The surface that this binder covered on its target, an archaeal 4a-hydroxytetrahydrobiopterin dehydratase, consisted of a helix, a β-strand with backbone available for pairing, and the polar loop between them. Aromatic and aliphatic side chains gathered at one end of the site, acids and histidines at the other. The binder was a 90-residue minibinder. All structures and binding outcomes described here were computed, and none was measured.

Target sequence: MMILTFGADFLSWKVIDEHHLEKNFSFEDFITALDFVNKAGQVCEEQDHHAEFILSWGSVIVKTWSHDVNSITERDYRLAEGIDGVYSNGPQR

Starting binder: DNNRERKVEIIPDAANKRLTIKMFVADDKGKFVQFGVITVQFLPDGNVIVTVPMKDGPAGKGDQKVVASVLDQIAKMLEARKAAYLAAQQ

This is the structural model for those sequences.
Amino acid sequence: MMILTFGADFLSWKVIDEHHLEKNFSFEDFITALDFVNKAGQVCEEQDHHAEFILSWGSVIVKTWSHDVNSITERDYRLAEGIDGVYSNGPQR
Amino acid sequence: DNNRERKVEIIPDAANKRLTIKMFVADDKGKFVQFGVITVQFLPDGNVIVTVPMKDGPAGKGDQKVVASVLDQIAKMLEARKAAYLAAQQ
């Protein structure tokens, strides 16, 4: 299936407890991590689908699931791809 | 129109070294309805954990402009702590 799909598909984003996708993103410092969260938040607004962000020094853990089914849907994979794009394209350092 | 008033309530918890930041937007009748919460957890090593939960929780529709503004203020607050944190790791 085509969703298999690329970078997010394989080993980057983990499926946790059959409930949410989760990925840990690394950064040089807290301010760079926070800038990523702000930009990822804009992707969430554009897609009308949102993630939980847990920020610490040099790290952001992102979790996404679909509340209407309390599980993972295509919306979560699509958001994960968009958030990966923010990390790849943004000034994360 | 959608030019509704917004409100932020900051609840410090010194015992747990935490700030809870509740975010509200006025509904069509002007009543403030909480749509989300951001927590800032200060850790003993000088690190900080900021948790931003998903928008579509039980609190109803939110306002991303308020979320972005709170995060920007947190970022500014923590900029000065960056040097102290990095120095403490040496």

In the starting model, the binder's fourth strand paired with the target's strand, making backbone hydrogen bonds from binder Val50 to target Leu55 and from binder Val52 to target Phe53. The binder's helix lay alongside, with its Leu71 against target Leu34 and its Leu78 against target Phe30. Each mutant was made from the running best, initially this design, and compared with it.

As for Val52Ala/Tyr85His, the binder ended up with worse predicted binding, and neither substitution was kept. Binder Val52 had rested against target Phe53, whereas Tyr85, in the binder's helix, had no consistent contact. The mutant could not be placed reliably on the target. Lost packing at position 52 was the likelier cause, since alanine offers only a methyl group, but the two substitutions were not separated.

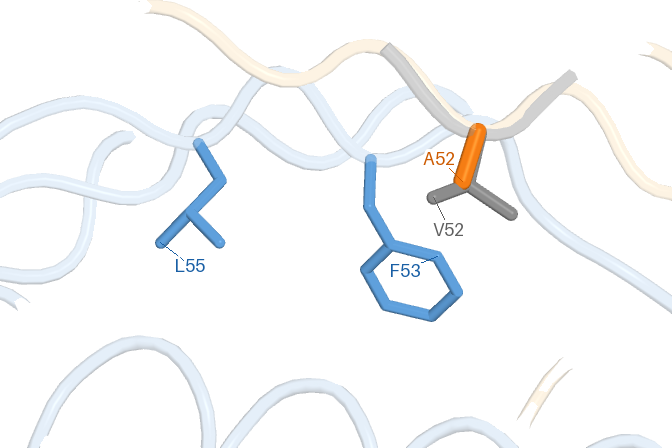
Val52Ala is shown beside target Phe53 and Leu55, with the old side chain gray, the new one orange and the target's residues blue. Dashes in these pictures mark polar contacts in a single prediction; the discussion ignores those that don't recur across predictions.

For Leu78Phe/Glu79Trp, the computed effect on binding was essentially null, and the running best stood. In the binder's helix, Leu78 had touched target Phe30, and phenylalanine reached both Phe30 and Trp57. Tryptophan at position 79 lay against target Ile31, as the glutamate had, and binder Val48 gained contact with target Phe30. Larger aromatic side chains were thus accommodated without evident benefit.

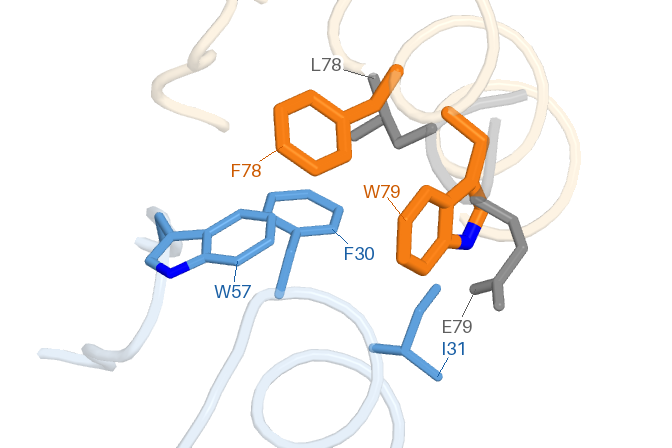
Leu78Phe/Glu79Trp is shown with target Phe30, Ile31 and Trp57.

The effect of Ile49Ala/Thr51Lys on predicted binding was neutral, so the pair was set aside. On the binder's fourth strand, position 49 only grazed target Ile54, Leu55 and Ser56 with either side chain. Lys51 leaned on target Glu52 as threonine had, forming no salt bridge despite the opposite charges. A new backbone hydrogen bond from binder Val48 to target Ser56 brought no net gain.

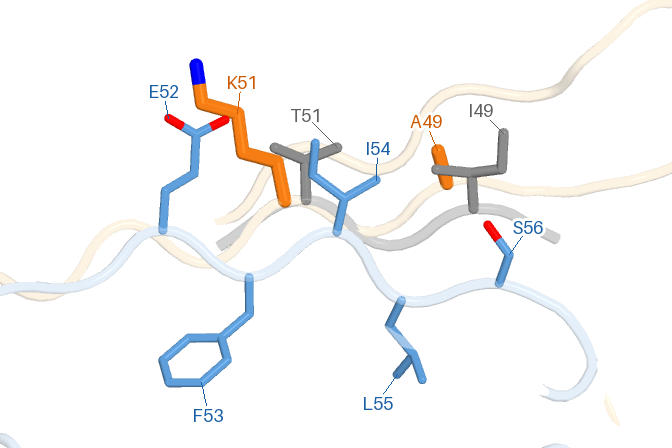
Ile49Ala/Thr51Lys is shown along the target strand from Glu52 to Ser56.

With Val50Met, the binder was predicted to bind the target less readily, and valine stayed. Binder Val50 had nestled against target Phe30 and Leu55 while its backbone paired with Leu55. The methionine mutant gave no trustworthy arrangement of the complex. A short, β-branched side chain favors strand geometry, and a longer one may have been hard to fit while keeping the backbones together.

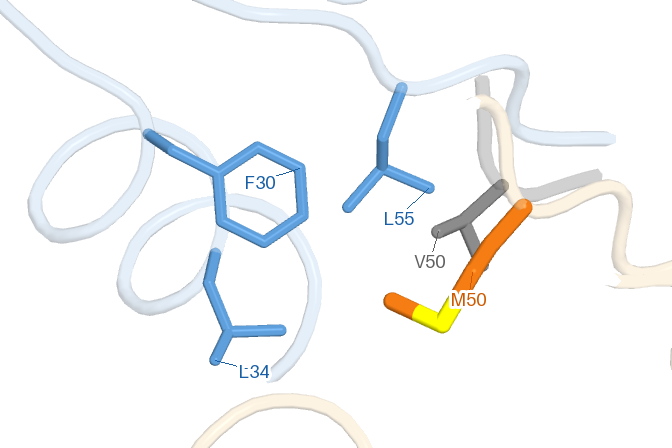
Val50Met is shown among target Phe30, Leu34 and Leu55.

Met54Gln, set against the running best, bound tighter in the prediction and was carried forward. At the end of the binder's fourth strand, Met54 had touched target His50, Ala51, Glu52 and Trp65. Glutamine preserved those contacts, added hydrogen bonds to the backbone of target His50 and Trp65, and both touched and hydrogen-bonded to target His67. Its amide, a donor and acceptor on a side chain of similar length, probably suited these polar surroundings better than a thioether.

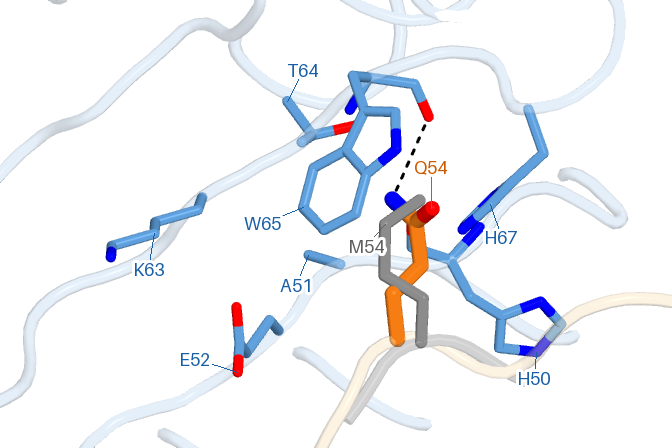
Met54Gln is shown with target residues including His50, Ala51, Glu52, Trp65 and His67.

The Gln54Ile mutant was expected to bind the target far less avidly than the running best, and was dropped. Isoleucine could not make the side-chain hydrogen bonds that binder Gln54 had made to target His50, Trp65 and His67, and no dependable pose emerged. Since nonpolar methionine had held a pose here, isoleucine's shorter, branched shape may have mattered along with the lost amide.

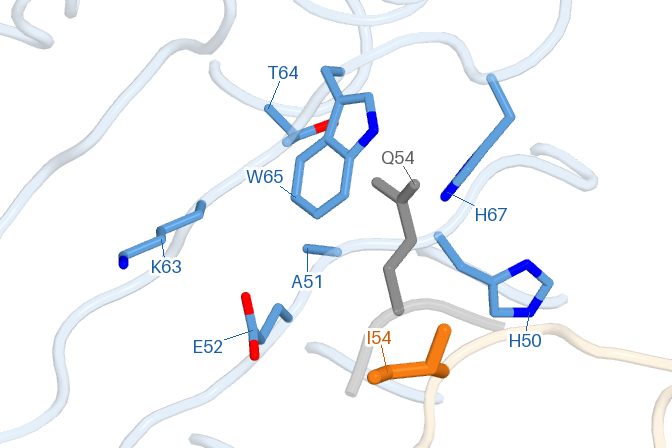
Gln54Ile is shown with the mutant laid onto the earlier design's pose, near target His50, Ala51, Glu52, Trp65 and His67.

As for Ala68Gln, modelled binding ended up about as good as before, and alanine remained. Ala68, in the binder's helix, had scarcely reached target Asn38. Glutamine settled against that residue without hydrogen bonding to it, while binder Asn47 gained a hydrogen bond to the backbone of target Trp57. The cost of ordering a flexible side chain may have offset the added contact.

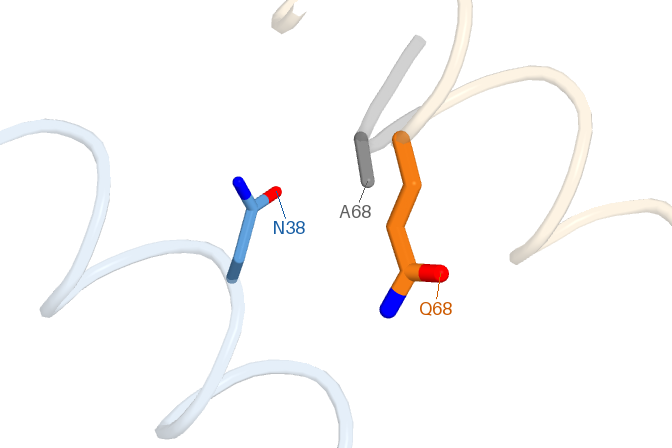
Ala68Gln is shown opposite target Asn38.

For Val50Leu, the computed effect on binding was unfavorable, and the running best was unchanged. Where binder Val50 had paired with target Leu55, leucine left the complex without a convincing pose. Leucine and methionine are both hydrophobic, but both are longer than valine and lack its β-branch. Together the two mutants suggested that this strand position selected for shape as well as hydrophobicity.

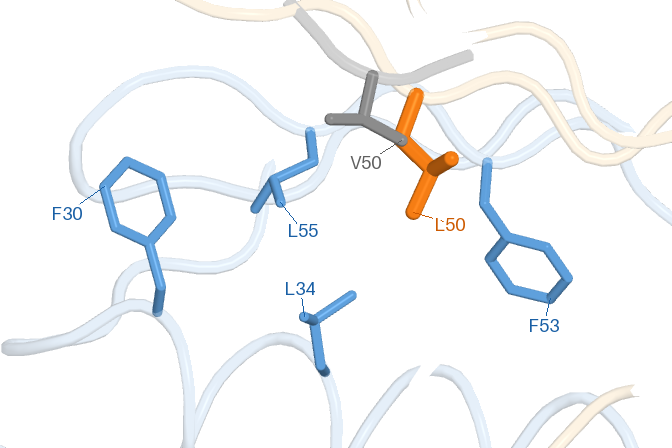
Val50Leu is shown with target Phe30, Leu34, Phe53 and Leu55.

The effect of Val52Phe on predicted binding was negative, and it too was discarded. Binder Val52 had met target Phe53 through both backbone and side chain, whereas the mutant's placement was too uncertain for contacts to be read. An aromatic ring plausibly needed more room than the paired strands allowed.

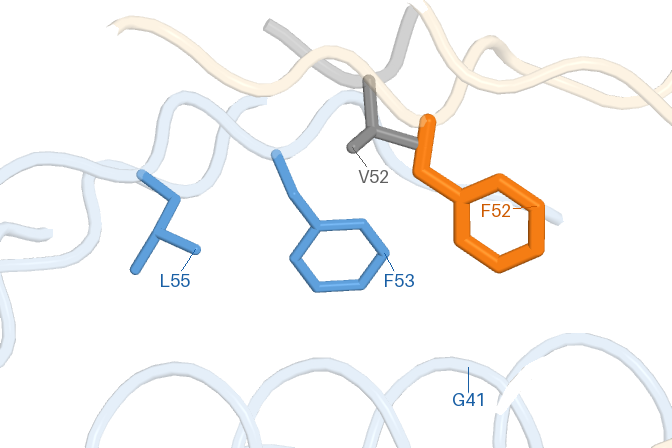
Val52Phe is shown near target Gly41, Phe53 and Leu55.

With Pro53Arg, the binder was predicted to bind the target far more readily, and this mutant became the running best. Pro53, in the binder's fourth strand, had only brushed target Ala51 and Glu52. Arginine lay against Glu52 and formed a salt bridge with it. Nearby, binder Asp56 gained packing and a hydrogen bond with target His49, plus a hydrogen bond to the backbone of target His50. Binder Gln54 gave up its own bond to that backbone and its packing against target Ala51 and Glu52. The benefit may have come both from pairing charges and from removing proline, whose ring restricts the backbone and suits a strand poorly.

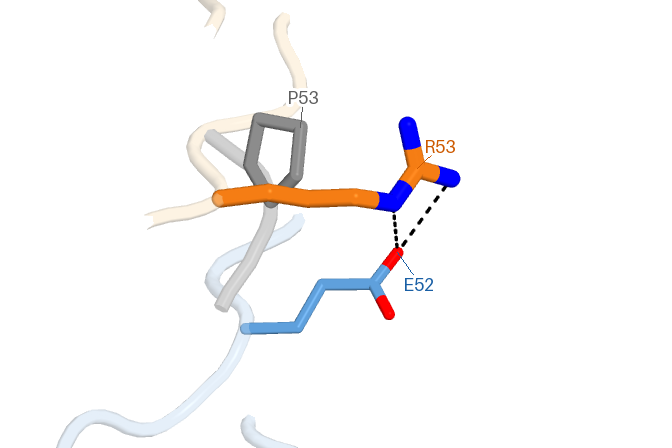
Pro53Arg is shown beside target Glu52.

Gln64Trp, compared with the running best, bound more weakly in the prediction and was not retained. Near the start of the binder's helix, Gln64 had touched target Gly41, Gln42 and Glu45. Tryptophan spread across target Val37, Asn38, Gly41, Glu45 and Phe53 and hydrogen-bonded to Asn38, while its backbone and that of binder Gly62 bonded to target Glu45. These richer contacts did not explain the poorer result.

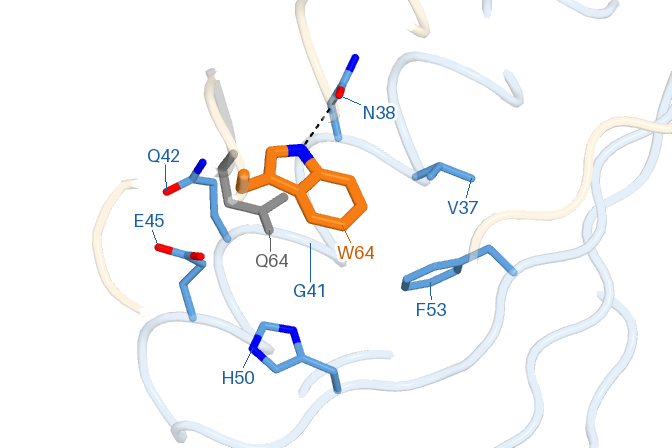
Gln64Trp is shown with target Val37, Asn38, Gly41, Gln42, Glu45, His50 and Phe53.

The Asp56Ala mutant was expected to bind less avidly than the running best, so aspartate stayed. From a binder loop, Asp56 had hydrogen-bonded to target His49 and the backbone of His50, whereas alanine made no lasting contact. Binder Gly57 also lost its backbone bond to target Asp48. A new hydrogen bond from binder Gln54 to target His50 apparently could not compensate, suggesting that the carboxylate helped fasten the two loops together.

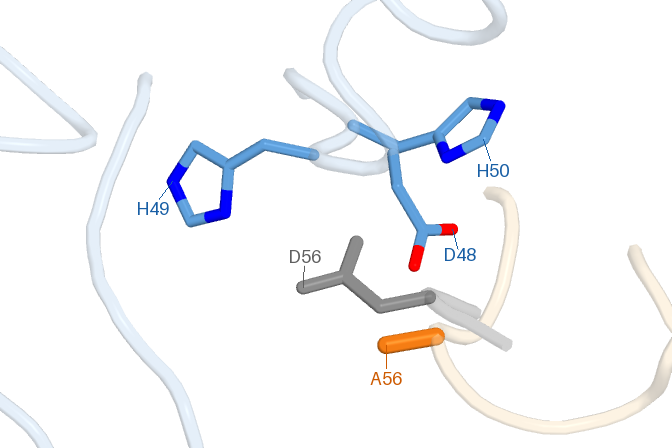
Asp56Ala is shown facing target Asp48, His49 and His50.

As for Val52Ile/Asp63Asn, the binder ended up with better predicted binding, and both substitutions were carried forward. Binder Ile52 kept valine's backbone pairing and packing with target Phe53. In the binder's helix, Asp63 had lacked a steady partner, but Asn63 made a backbone hydrogen bond to target Glu45. Binder Asp56 gained a hydrogen bond to target His50 while coming against the like-charged target Asp48, and binder Gln64 lost touch with target Gln42. Isoleucine may have filled space better while preserving the β-branch, and asparagine may have eased repulsion from target Glu45, but neither could be credited alone.

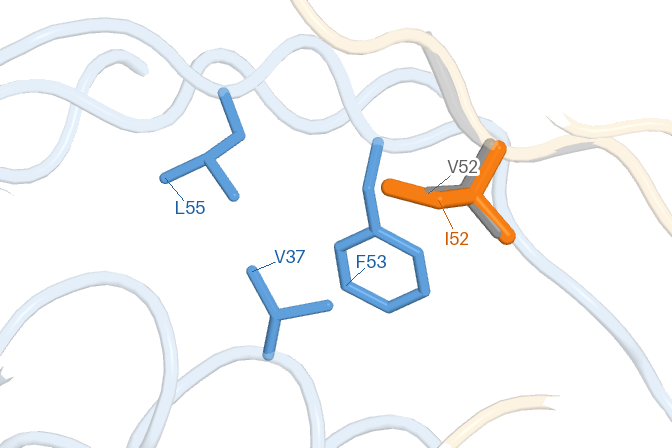
Val52Ile is shown with target Val37, Phe53 and Leu55.

For Ile49Tyr, the computed effect on binding was negligible, and isoleucine was retained. Binder Ile49 had skimmed target Ile54 and Leu55, while tyrosine rested on Ile54 and Ser56. Hydrogen bonds also appeared from binder Gly46 to target Trp57 and from binder Asn47 and Val48 to target Ser56. With alanine also tolerated in an earlier double mutant, this strand position seemed largely indifferent to size.

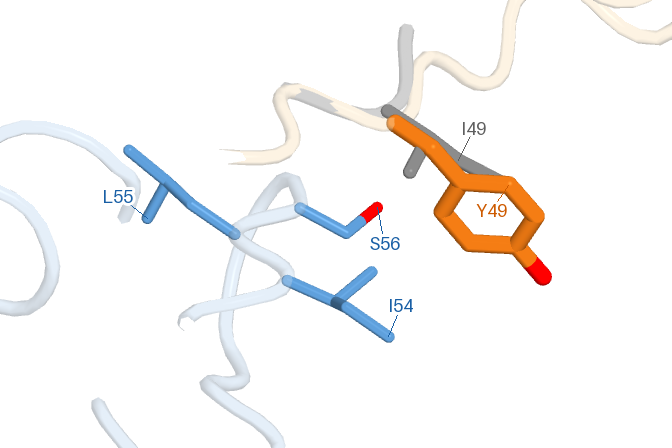
Ile49Tyr is shown alongside target Ile54, Leu55 and Ser56.

The effect of Val48Gly on predicted binding was positive, and the substitution was kept. Early in the binder's fourth strand, Val48 had made only glancing contact with target Phe30, Leu55 and Ser56, and glycine remained marginally in touch with the latter two. Binder Ala75 now packed against target Phe30, and the close approach of like charges between binder Asp56 and target Asp48 disappeared. Removing the side chain may have let the binder's helix settle closer to the target.

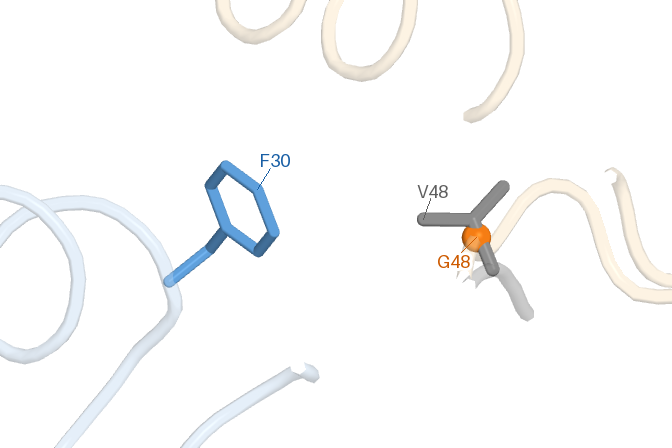
Val48Gly is shown near target Phe30.

The Ala59Leu mutant was expected to bind much as the running best did, and was not adopted. Neither alanine nor leucine at this binder loop position held any steady contact with the target, so the extra hydrophobic surface presumably went unused. The charges of binder Asp56 and target Asp48 drew close again, without an evident penalty.

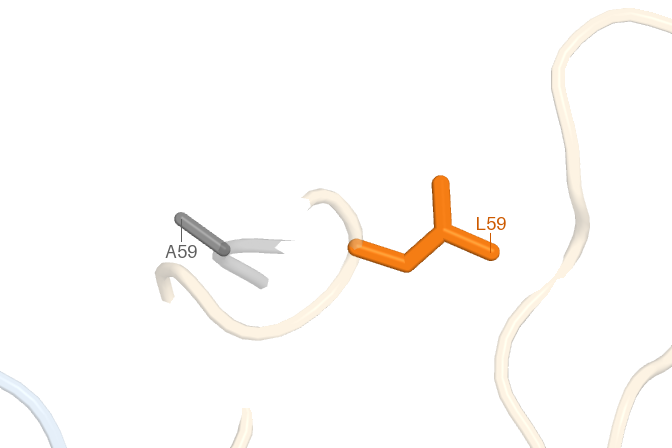
Ala59Leu is shown with the old binder laid onto the new pose and no target residue near enough to be drawn.

The best design overall was therefore Val48Gly/Val52Ile/Pro53Arg/Met54Gln/Asp63Asn. Its predicted binding was far better than that of the start, and its interface was modelled with confidence.

Final binder: DNNRERKVEIIPDAANKRLTIKMFVADDKGKFVQFGVITVQFLPDGNGIVTIRQKDGPAGKGNQKVVASVLDQIAKMLEARKAAYLAAQQ

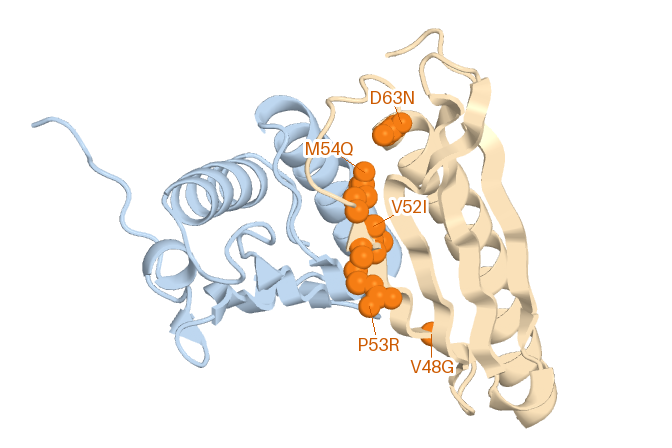
The whole final complex is shown with the target pale blue, the binder pale orange and the side chains that differ from the start as orange spheres.

Taken together, the predictions favored a binder that paired a strand with target Phe53 and Leu55 and carried compact, β-branched side chains there: valine at binder position 50, and isoleucine or valine at 52. Toward the polar end, they favored arginine at 53 beside target Glu52, glutamine at 54 beside target His50, and aspartate at 56 hydrogen bonding to target His49 and His50. Binder Arg53 and Gln54 showed only packing in the final model, so their earlier salt bridge and hydrogen bonds were less certain features.

The favored binder also met target Glu45 through the backbone of its residues 62 to 64, with asparagine at 63 supported only in combination with isoleucine at 52. Its nonpolar Leu71, Ala75 and Leu78 covered target Leu34 and Phe30, with glycine at binder position 48 apparently making room. The predictions argued against longer side chains at binder position 50, phenylalanine and probably alanine at 52, proline at 53, nonpolar residues at 54, alanine at 56 and tryptophan at 64. Extra bulk at 49, 59, 68, 78 and 79 brought no computed advantage, even where it added contacts.